The target was the sulfurtransferase TusA family protein from Paracoccaceae.

Target sequence: MLYDHHLDVKGALCPIPVIKAKKVLAKMSNGQRLLVETSDPVAQLDIPHMCQQFGFTLLEVEEVGGGHTFLVQK

Starting nanobody (VHH) sequence: EVQLQASGGGLVQAGGSLRLSCAASRSSFPIIYSGWYRQAPGKQRELVASILILGSTYYPDSVKGRFAISRDNAENTVYLQMNSLKPEDTAVYYCNTLLSGRRLFWGQGTQVTVSS

In silico complex, binder last:
Amino acid sequence: MLYDHHLDVKGALCPIPVIKAKKVLAKMSNGQRLLVETSDPVAQLDIPHMCQQFGFTLLEVEEVGGGHTFLVQK
Amino acid sequence: EVQLQASGGGLVQAGGSLRLSCAASRSSFPIIYSGWYRQAPGKQRELVASILILGSTYYPDSVKGRFAISRDNAENTVYLQMNSLKPEDTAVYYCNTLLSGRRLFWGQGTQVTVSS
């Protein structure tokens, strides 16, 4: 699926992936999409929680190389 | 392979209620996140409710107080109770579910039509 912004946080552990994702999303326009690449298994809890906290849409989650990618729409 | 089946749509008069169900088949993995979305013709798909693994819920202002999401973990089923329905709630409703360690699965849509 297409995205407007990309954030690679593979290798980063909680809370870094969410902190960085929040910073990127804060600067994005409404309706834009961010692809977040993670390897920390805790991201499966943290990214959906962030989406709920801010009302973002969780469009895709895929398993990639032992981690997950998240497609989030503002 | 997980399949989501959304059901419970139909035709209802304004002020009425409907309950949608989204059942996940063949799963032993816990539900981390489930969401209900709607899409009217010519509009973007919008989130109308979500529920997290520990039970925290979210609703946008357009449906808050009228819609309630709930979950039955034993049956791997997520519900959307829709009360005080308005013609502007008319849309195809979709569910998605993130299972622990898996990908996000999307269900087929179910049509909700609210007549005035």

All structures and outcomes were obtained by computation, and none was measured experimentally.

With Y58G installed, the nanobody was predicted to be a superior binder to the starting design. In CDR2, Y58 had rested against target Q52 and G55, whereas glycine only grazed Q52. Since contact was lost, the gain may have come from removing a bulky ring that hindered the seating of CDR2, or from added backbone freedom. This mutant became the incumbent, the design on which further edits were made.

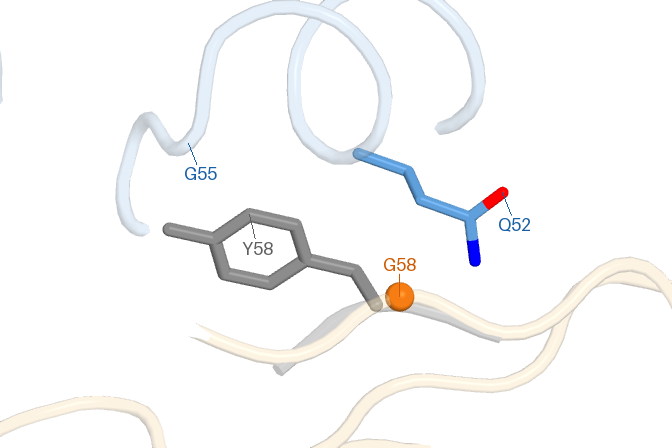
Y58G beside target Q52 and G55, with the old side chain in gray, the new one in orange and target residues in blue. The close-ups each come from a single predicted structure, whose polar contacts are dashed; some don't hold up in repeat predictions, and the text doesn't count them.

For S100I with L104A, both in CDR3, predicted affinity was greatly diminished versus the incumbent. Binder position 100 only brushed target Q44 with either side chain. L104 had lain across target L58, L59, E60 and V61; alanine kept the main-chain hydrogen bond and packing with V61 but reached none of the others. Binder S50 also lost its backbone hydrogen bond to target Q52. Reduced nonpolar coverage of the target strand was a plausible cause, although neither edit was tested alone.

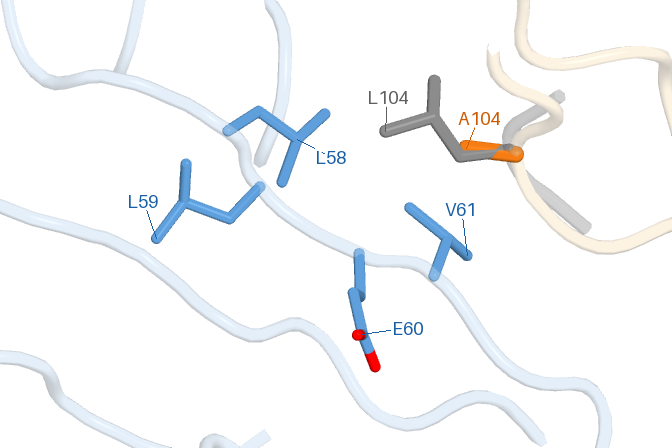
L104A with target L58, L59, E60 and V61.

S50A made predicted binding much weaker. In the incumbent, this CDR2 serine hydrogen-bonded to Q52 on the target helix through backbone and side chain. The mutant could not be placed reliably on the target, so its contacts were unknown, but alanine lacks the hydroxyl that probably helped anchor the glutamine.

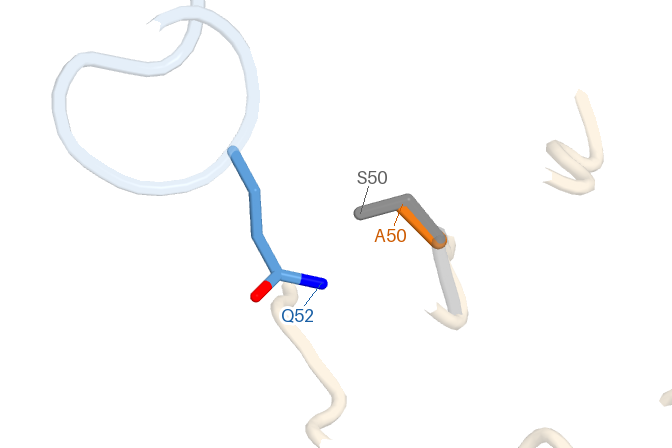
S50A laid onto the incumbent's pose, with target Q52.

When I32L and R102L were introduced together, modelled binding improved. In CDR1, L32 packed against target Q44 and L45 as isoleucine had, and in CDR3, L102 preserved the backbone hydrogen bond to target H68, which did not require an arginine side chain. Elsewhere, the binder's own framework Q44 gained hydrogen bonds to target Q73 and the backbone of target G31. A small adjustment of the pose may have helped, but neither edit could be credited separately. Both were carried forward.

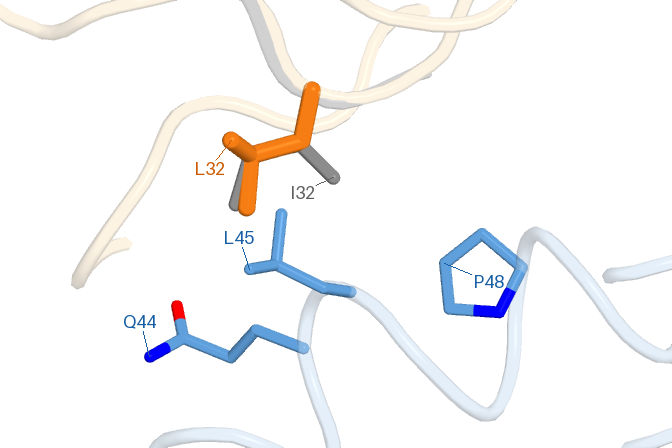
I32L with target Q44, L45 and P48.

L104I was predicted to be highly unfavorable for binding. Isoleucine retained the packing against target L58, E60 and V61 and the main-chain bond to V61, but lost L59, and binder Q44 lost its bond to target Q73. These were modest changes for so large a penalty. Because the isomers share size and nonpolar character, the result suggested that shape mattered, with branching next to the backbone fitting this strand poorly.

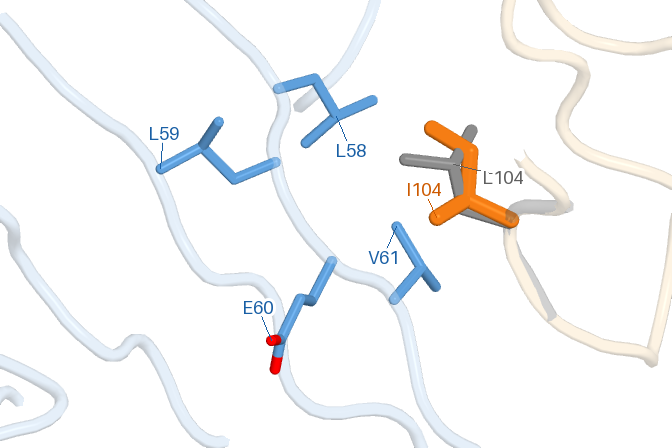
L104I with target L58, L59, E60 and V61.

The mutant with G58P was expected to bind the target far less avidly than the incumbent. Proline made closer contact with target Q52 than glycine had, but hydrogen bonds disappeared between binder S56 and target Q52, binder L102 and target H68, and binder Q44 and target Q73. Its rigid ring may have distorted CDR2 and shifted the wider interface.

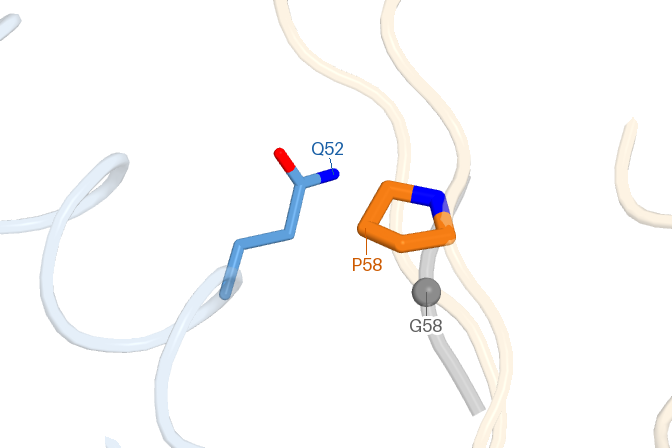
G58P with target Q52.

With Y33K installed, the nanobody was predicted to be a markedly inferior binder. The CDR1 tyrosine had bridged P48 on the target helix and L58 on the target strand, and no dependable binding pose emerged with lysine. A flexible, charged side chain was presumably a poor substitute for an aromatic ring on this nonpolar patch.

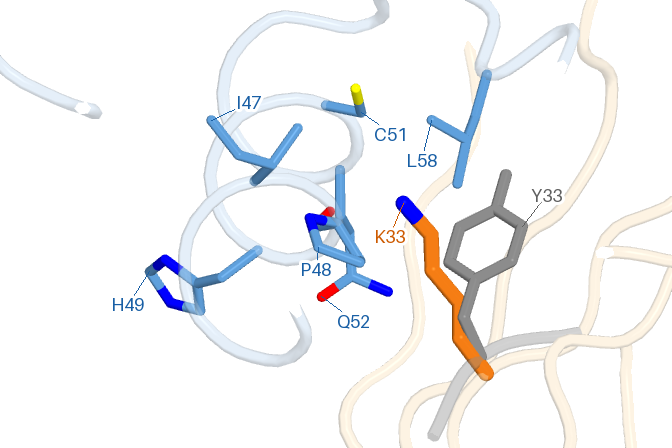
Y33K laid onto the incumbent's pose, with target I47, P48, H49, C51, Q52 and L58.

For G58L with G101T, computed affinity fell far below that of the incumbent. Binder G58 had lightly touched target Q52, while G101 in CDR3 had formed a backbone hydrogen bond to target Q44. The mutant's placement was too uncertain to assign new contacts. Both edits put side chains where there had been none, so crowding or backbone strain was possible at either site.

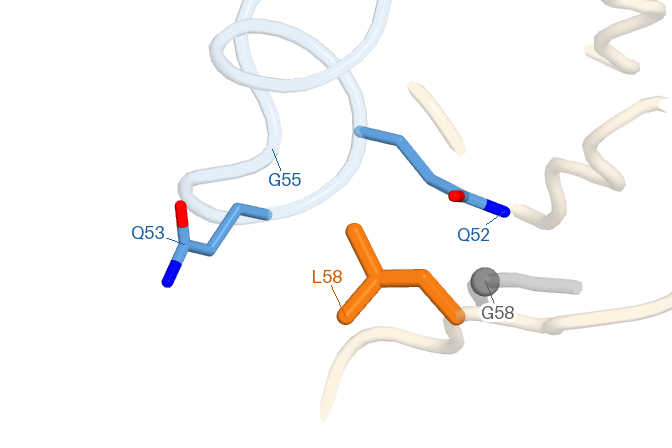
G58L with target Q52, Q53 and G55.

L98Y made essentially no difference to predicted binding. The CDR3 leucine had contacted target V61; tyrosine kept that contact, extended to target P48 and Q44, and hydrogen-bonded to the latter. However, binder L32 lost its packing against target Q44 and L45, and binder Q44 lost its bond to target Q73. Gains and losses appeared to cancel, and the incumbent kept L98.

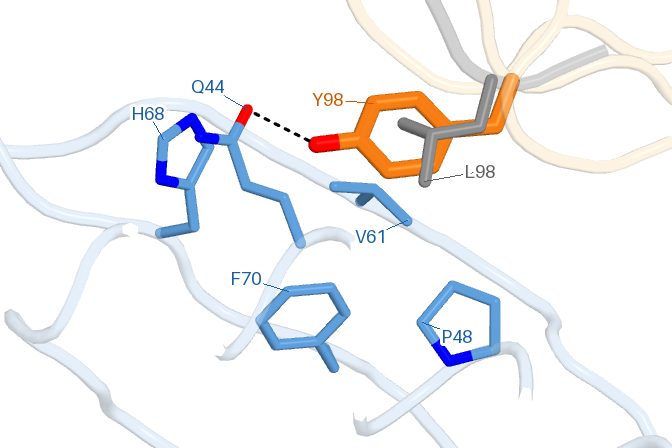
L98Y with target Q44, P48, V61, H68 and F70.

In the case of S56T, modelled binding was largely unaffected. This CDR2 position kept its backbone hydrogen bond to target Q52 but lost the one from its side chain, even though threonine also carries a hydroxyl. That side-chain bond therefore seemed dispensable. The edit was not adopted.

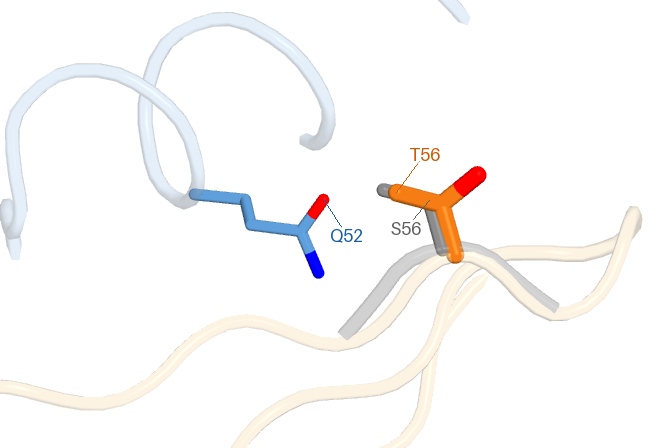
S56T with target Q52.

S50T was predicted to be about neutral for binding. Threonine maintained the side-chain hydrogen bond to target Q52, although the backbone bond was lost, as were the bonds from binder Q44 to target G31 and Q73. Set beside S50A, this suggested that the hydroxyl was the important feature at binder position 50 and that an extra methyl group was tolerable. Serine remained in the incumbent.

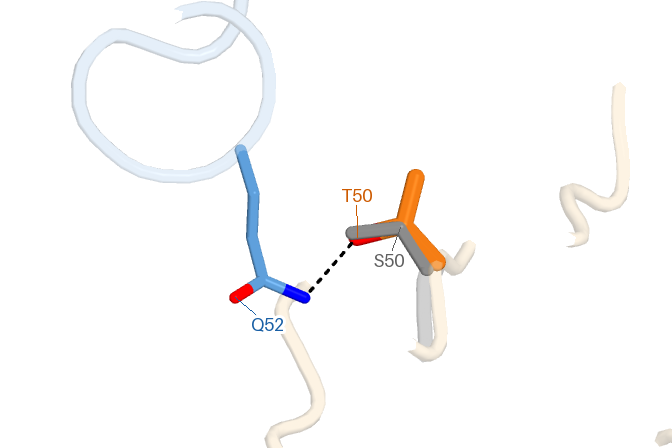
S50T with target Q52.

The mutant with L32S and L52I was expected to bind much less avidly than the incumbent. Binder L32 had covered target Q44 and L45, whereas the small, polar serine scarcely reached Q44. In CDR2, isoleucine kept leucine's contacts with target H49 and Q52 but lost P48, and the bond from binder Q44 to target Q73 also disappeared. Both edits thinned the packing on the target helix, a likely source of the penalty, though their shares were unresolved.

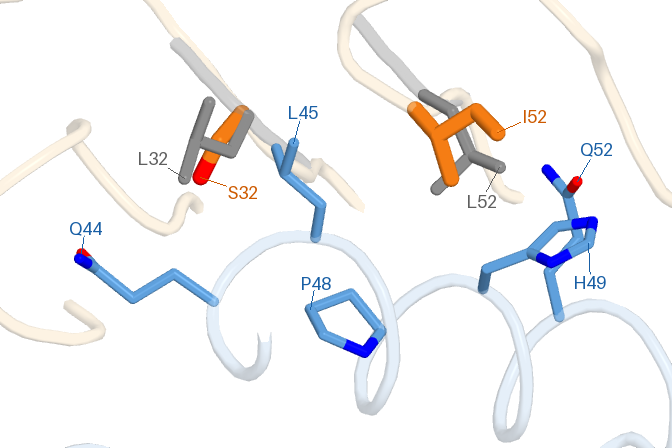
L52I and L32S with target Q44, L45, P48, H49 and Q52.

With R103E installed, the nanobody was computed to be a far poorer binder. The CDR3 arginine had lain against target E62, while glutamate only skimmed V61 and E62. Binder Q44 again lost its bonds to target G31 and Q73, but that loss had been tolerated with S50T. Reduced packing and repulsion between neighboring carboxylates were more plausible explanations.

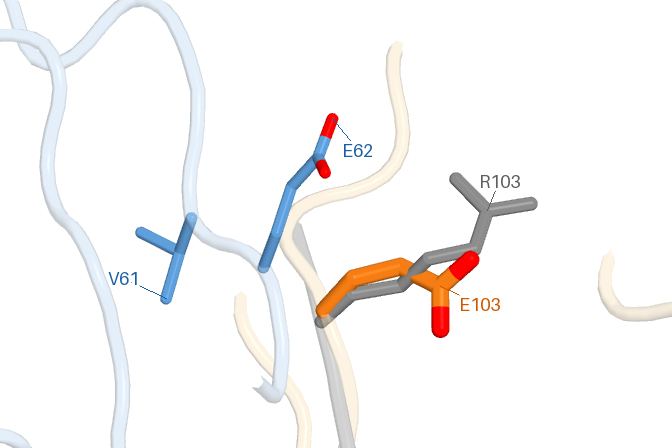
R103E with target V61 and E62.

For G101T alone, predicted affinity was sharply diminished versus the incumbent. The backbone hydrogen bond to target Q44 vanished, and threonine found no lasting contact. Neighboring L102 traded its backbone bond to target H68 for packing against target Q44 and H68, binder R103 left target E62, and binder Q44 lost its bond to target Q73. Glycine probably permitted a CDR3 conformation that threonine could not easily adopt, which may also have contributed to the result with G58L.

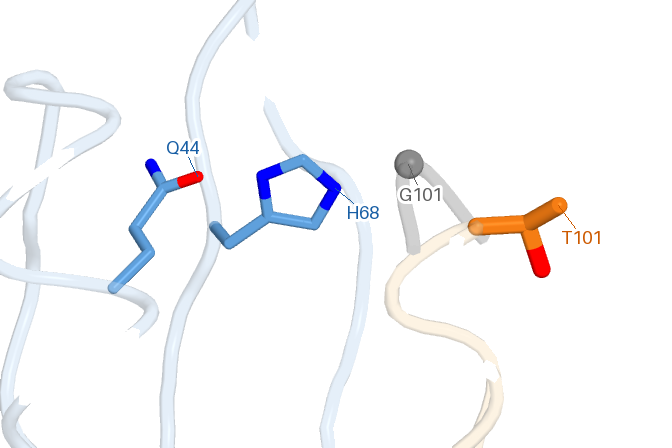
G101T with target Q44 and H68.

N96Y and G101K together made predicted binding much weaker. In CDR3, N96 had hydrogen-bonded to the backbone of target L58, and the G101 backbone to target Q44. The mutant gave no trustworthy pose. This was consistent with a need for glycine at binder position 101, but the bulky tyrosine could also have been responsible.

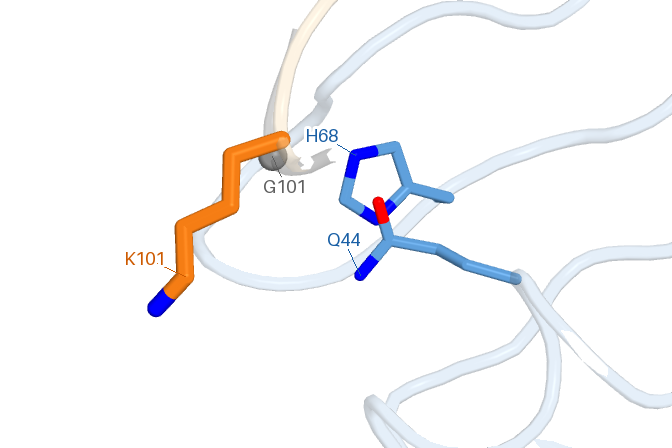
G101K laid onto the incumbent's pose, with target Q44 and H68.

In the case of S34E, modelled binding improved. Neither serine nor glutamate at this CDR1 position made a persistent contact with the target. Elsewhere, framework Y37 gained packing against target L58 and framework L47 against target T57, while binder N96 lost its bond to the target L58 backbone and binder L104 lost contact with target L59. The effect was apparently indirect, perhaps a resettling of the framework against the target strand, and the contacts did not establish its cause. The mutant became the new incumbent.

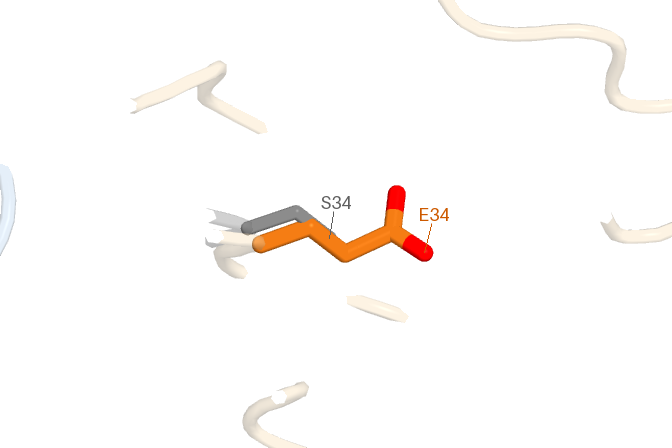
S34E, with no target residue near enough to be drawn.

R103W was predicted to be strongly unfavorable for binding. Tryptophan, despite its size, made only glancing contact with target V61 and E62, where arginine had packed against E62. With both an acidic and an aromatic replacement faring poorly, a long, flexible, positively charged side chain seemed best suited to this acidic spot.

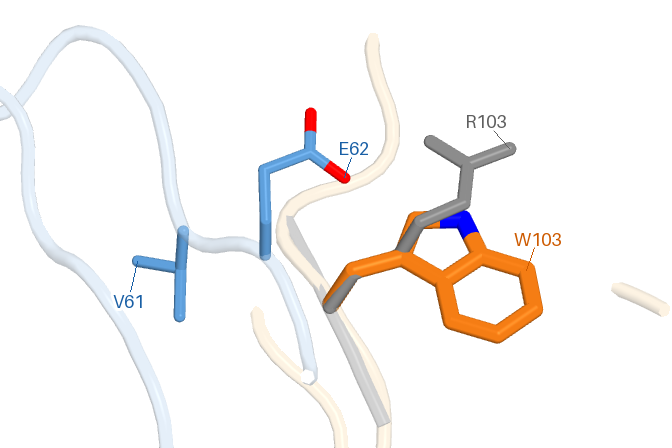
R103W with target V61 and E62.

The mutant with L104K was expected to bind far less avidly than the incumbent. Leucine had packed against target L58, E60 and V61 and paired with the V61 backbone, whereas the lysine mutant could not be positioned with any certainty. Burying a charge against the nonpolar parts of this strand was probably costly, and the result agreed with the narrow preference implied by alanine and isoleucine.

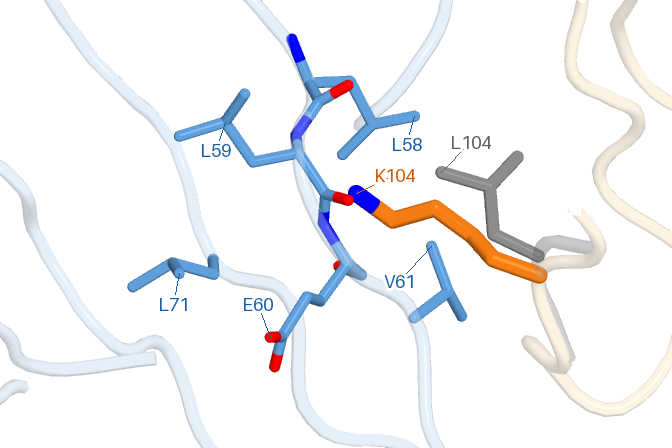
L104K laid onto the incumbent's pose, with target L58, L59, E60, V61 and L71.

With S100V and L102Y installed, the nanobody was predicted to be a greatly inferior binder. Valine, like serine, hardly touched target Q44, while tyrosine kept the backbone hydrogen bond to target H68 and added one to target Q44. The contacts did not explain the decline. Both mutants with a branched, nonpolar residue at binder position 100 had fared badly, but each carried another edit, so that position could not be blamed.

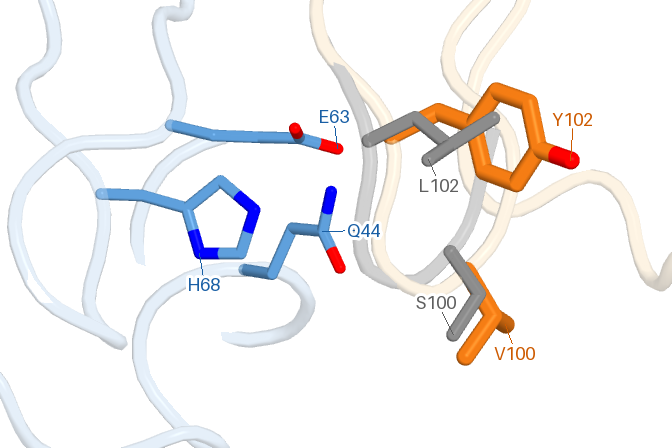
L102Y and S100V with target Q44, E63 and H68.

The best design overall carried I32L, S34E, Y58G and R102L. It was predicted to bind far better than the starting nanobody, and its interface was modelled with confidence.

Final sequence: EVQLQASGGGLVQAGGSLRLSCAASRSSFPILYEGWYRQAPGKQRELVASILILGSTGYPDSVKGRFAISRDNAENTVYLQMNSLKPEDTAVYYCNTLLSGLRLFWGQGTQVTVSS

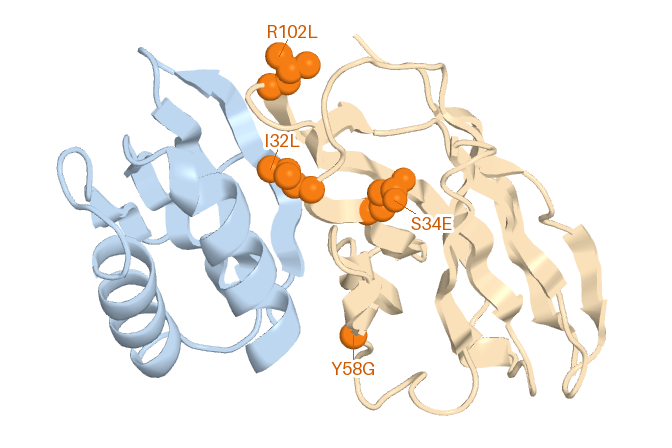
The final complex, with the target in pale blue, the binder in pale orange and side chains that differ from the start as orange spheres.

Taken together, the predictions favored a binder that engaged both the target helix spanning Q44 to Q52 and the strand spanning T57 to E62. On the helix, they favored an aromatic residue at binder position 33, reaching from target P48 to L58, and a small hydroxyl-bearing residue at position 50 for target Q52. Leucines at binder positions 32 and 52 supplied further packing, although they were tested only in paired edits. On the strand, the preference was for leucine at binder position 104, with its backbone paired to target V61, and arginine at 103 beside target E62. Framework Y37, L47 and W106 also lined this strand but were never varied.

The predictions further favored glycine at binder positions 58 and 101 and glutamate at 34, probably for their influence on conformation and seating, and they tolerated S50T, S56T and L98Y individually. The changes to avoid were lysine at the binder's packing positions 33 and 104, a reshaped side chain at 104, loss of the hydroxyl at 50, proline at 58, and replacement of G101 or R103.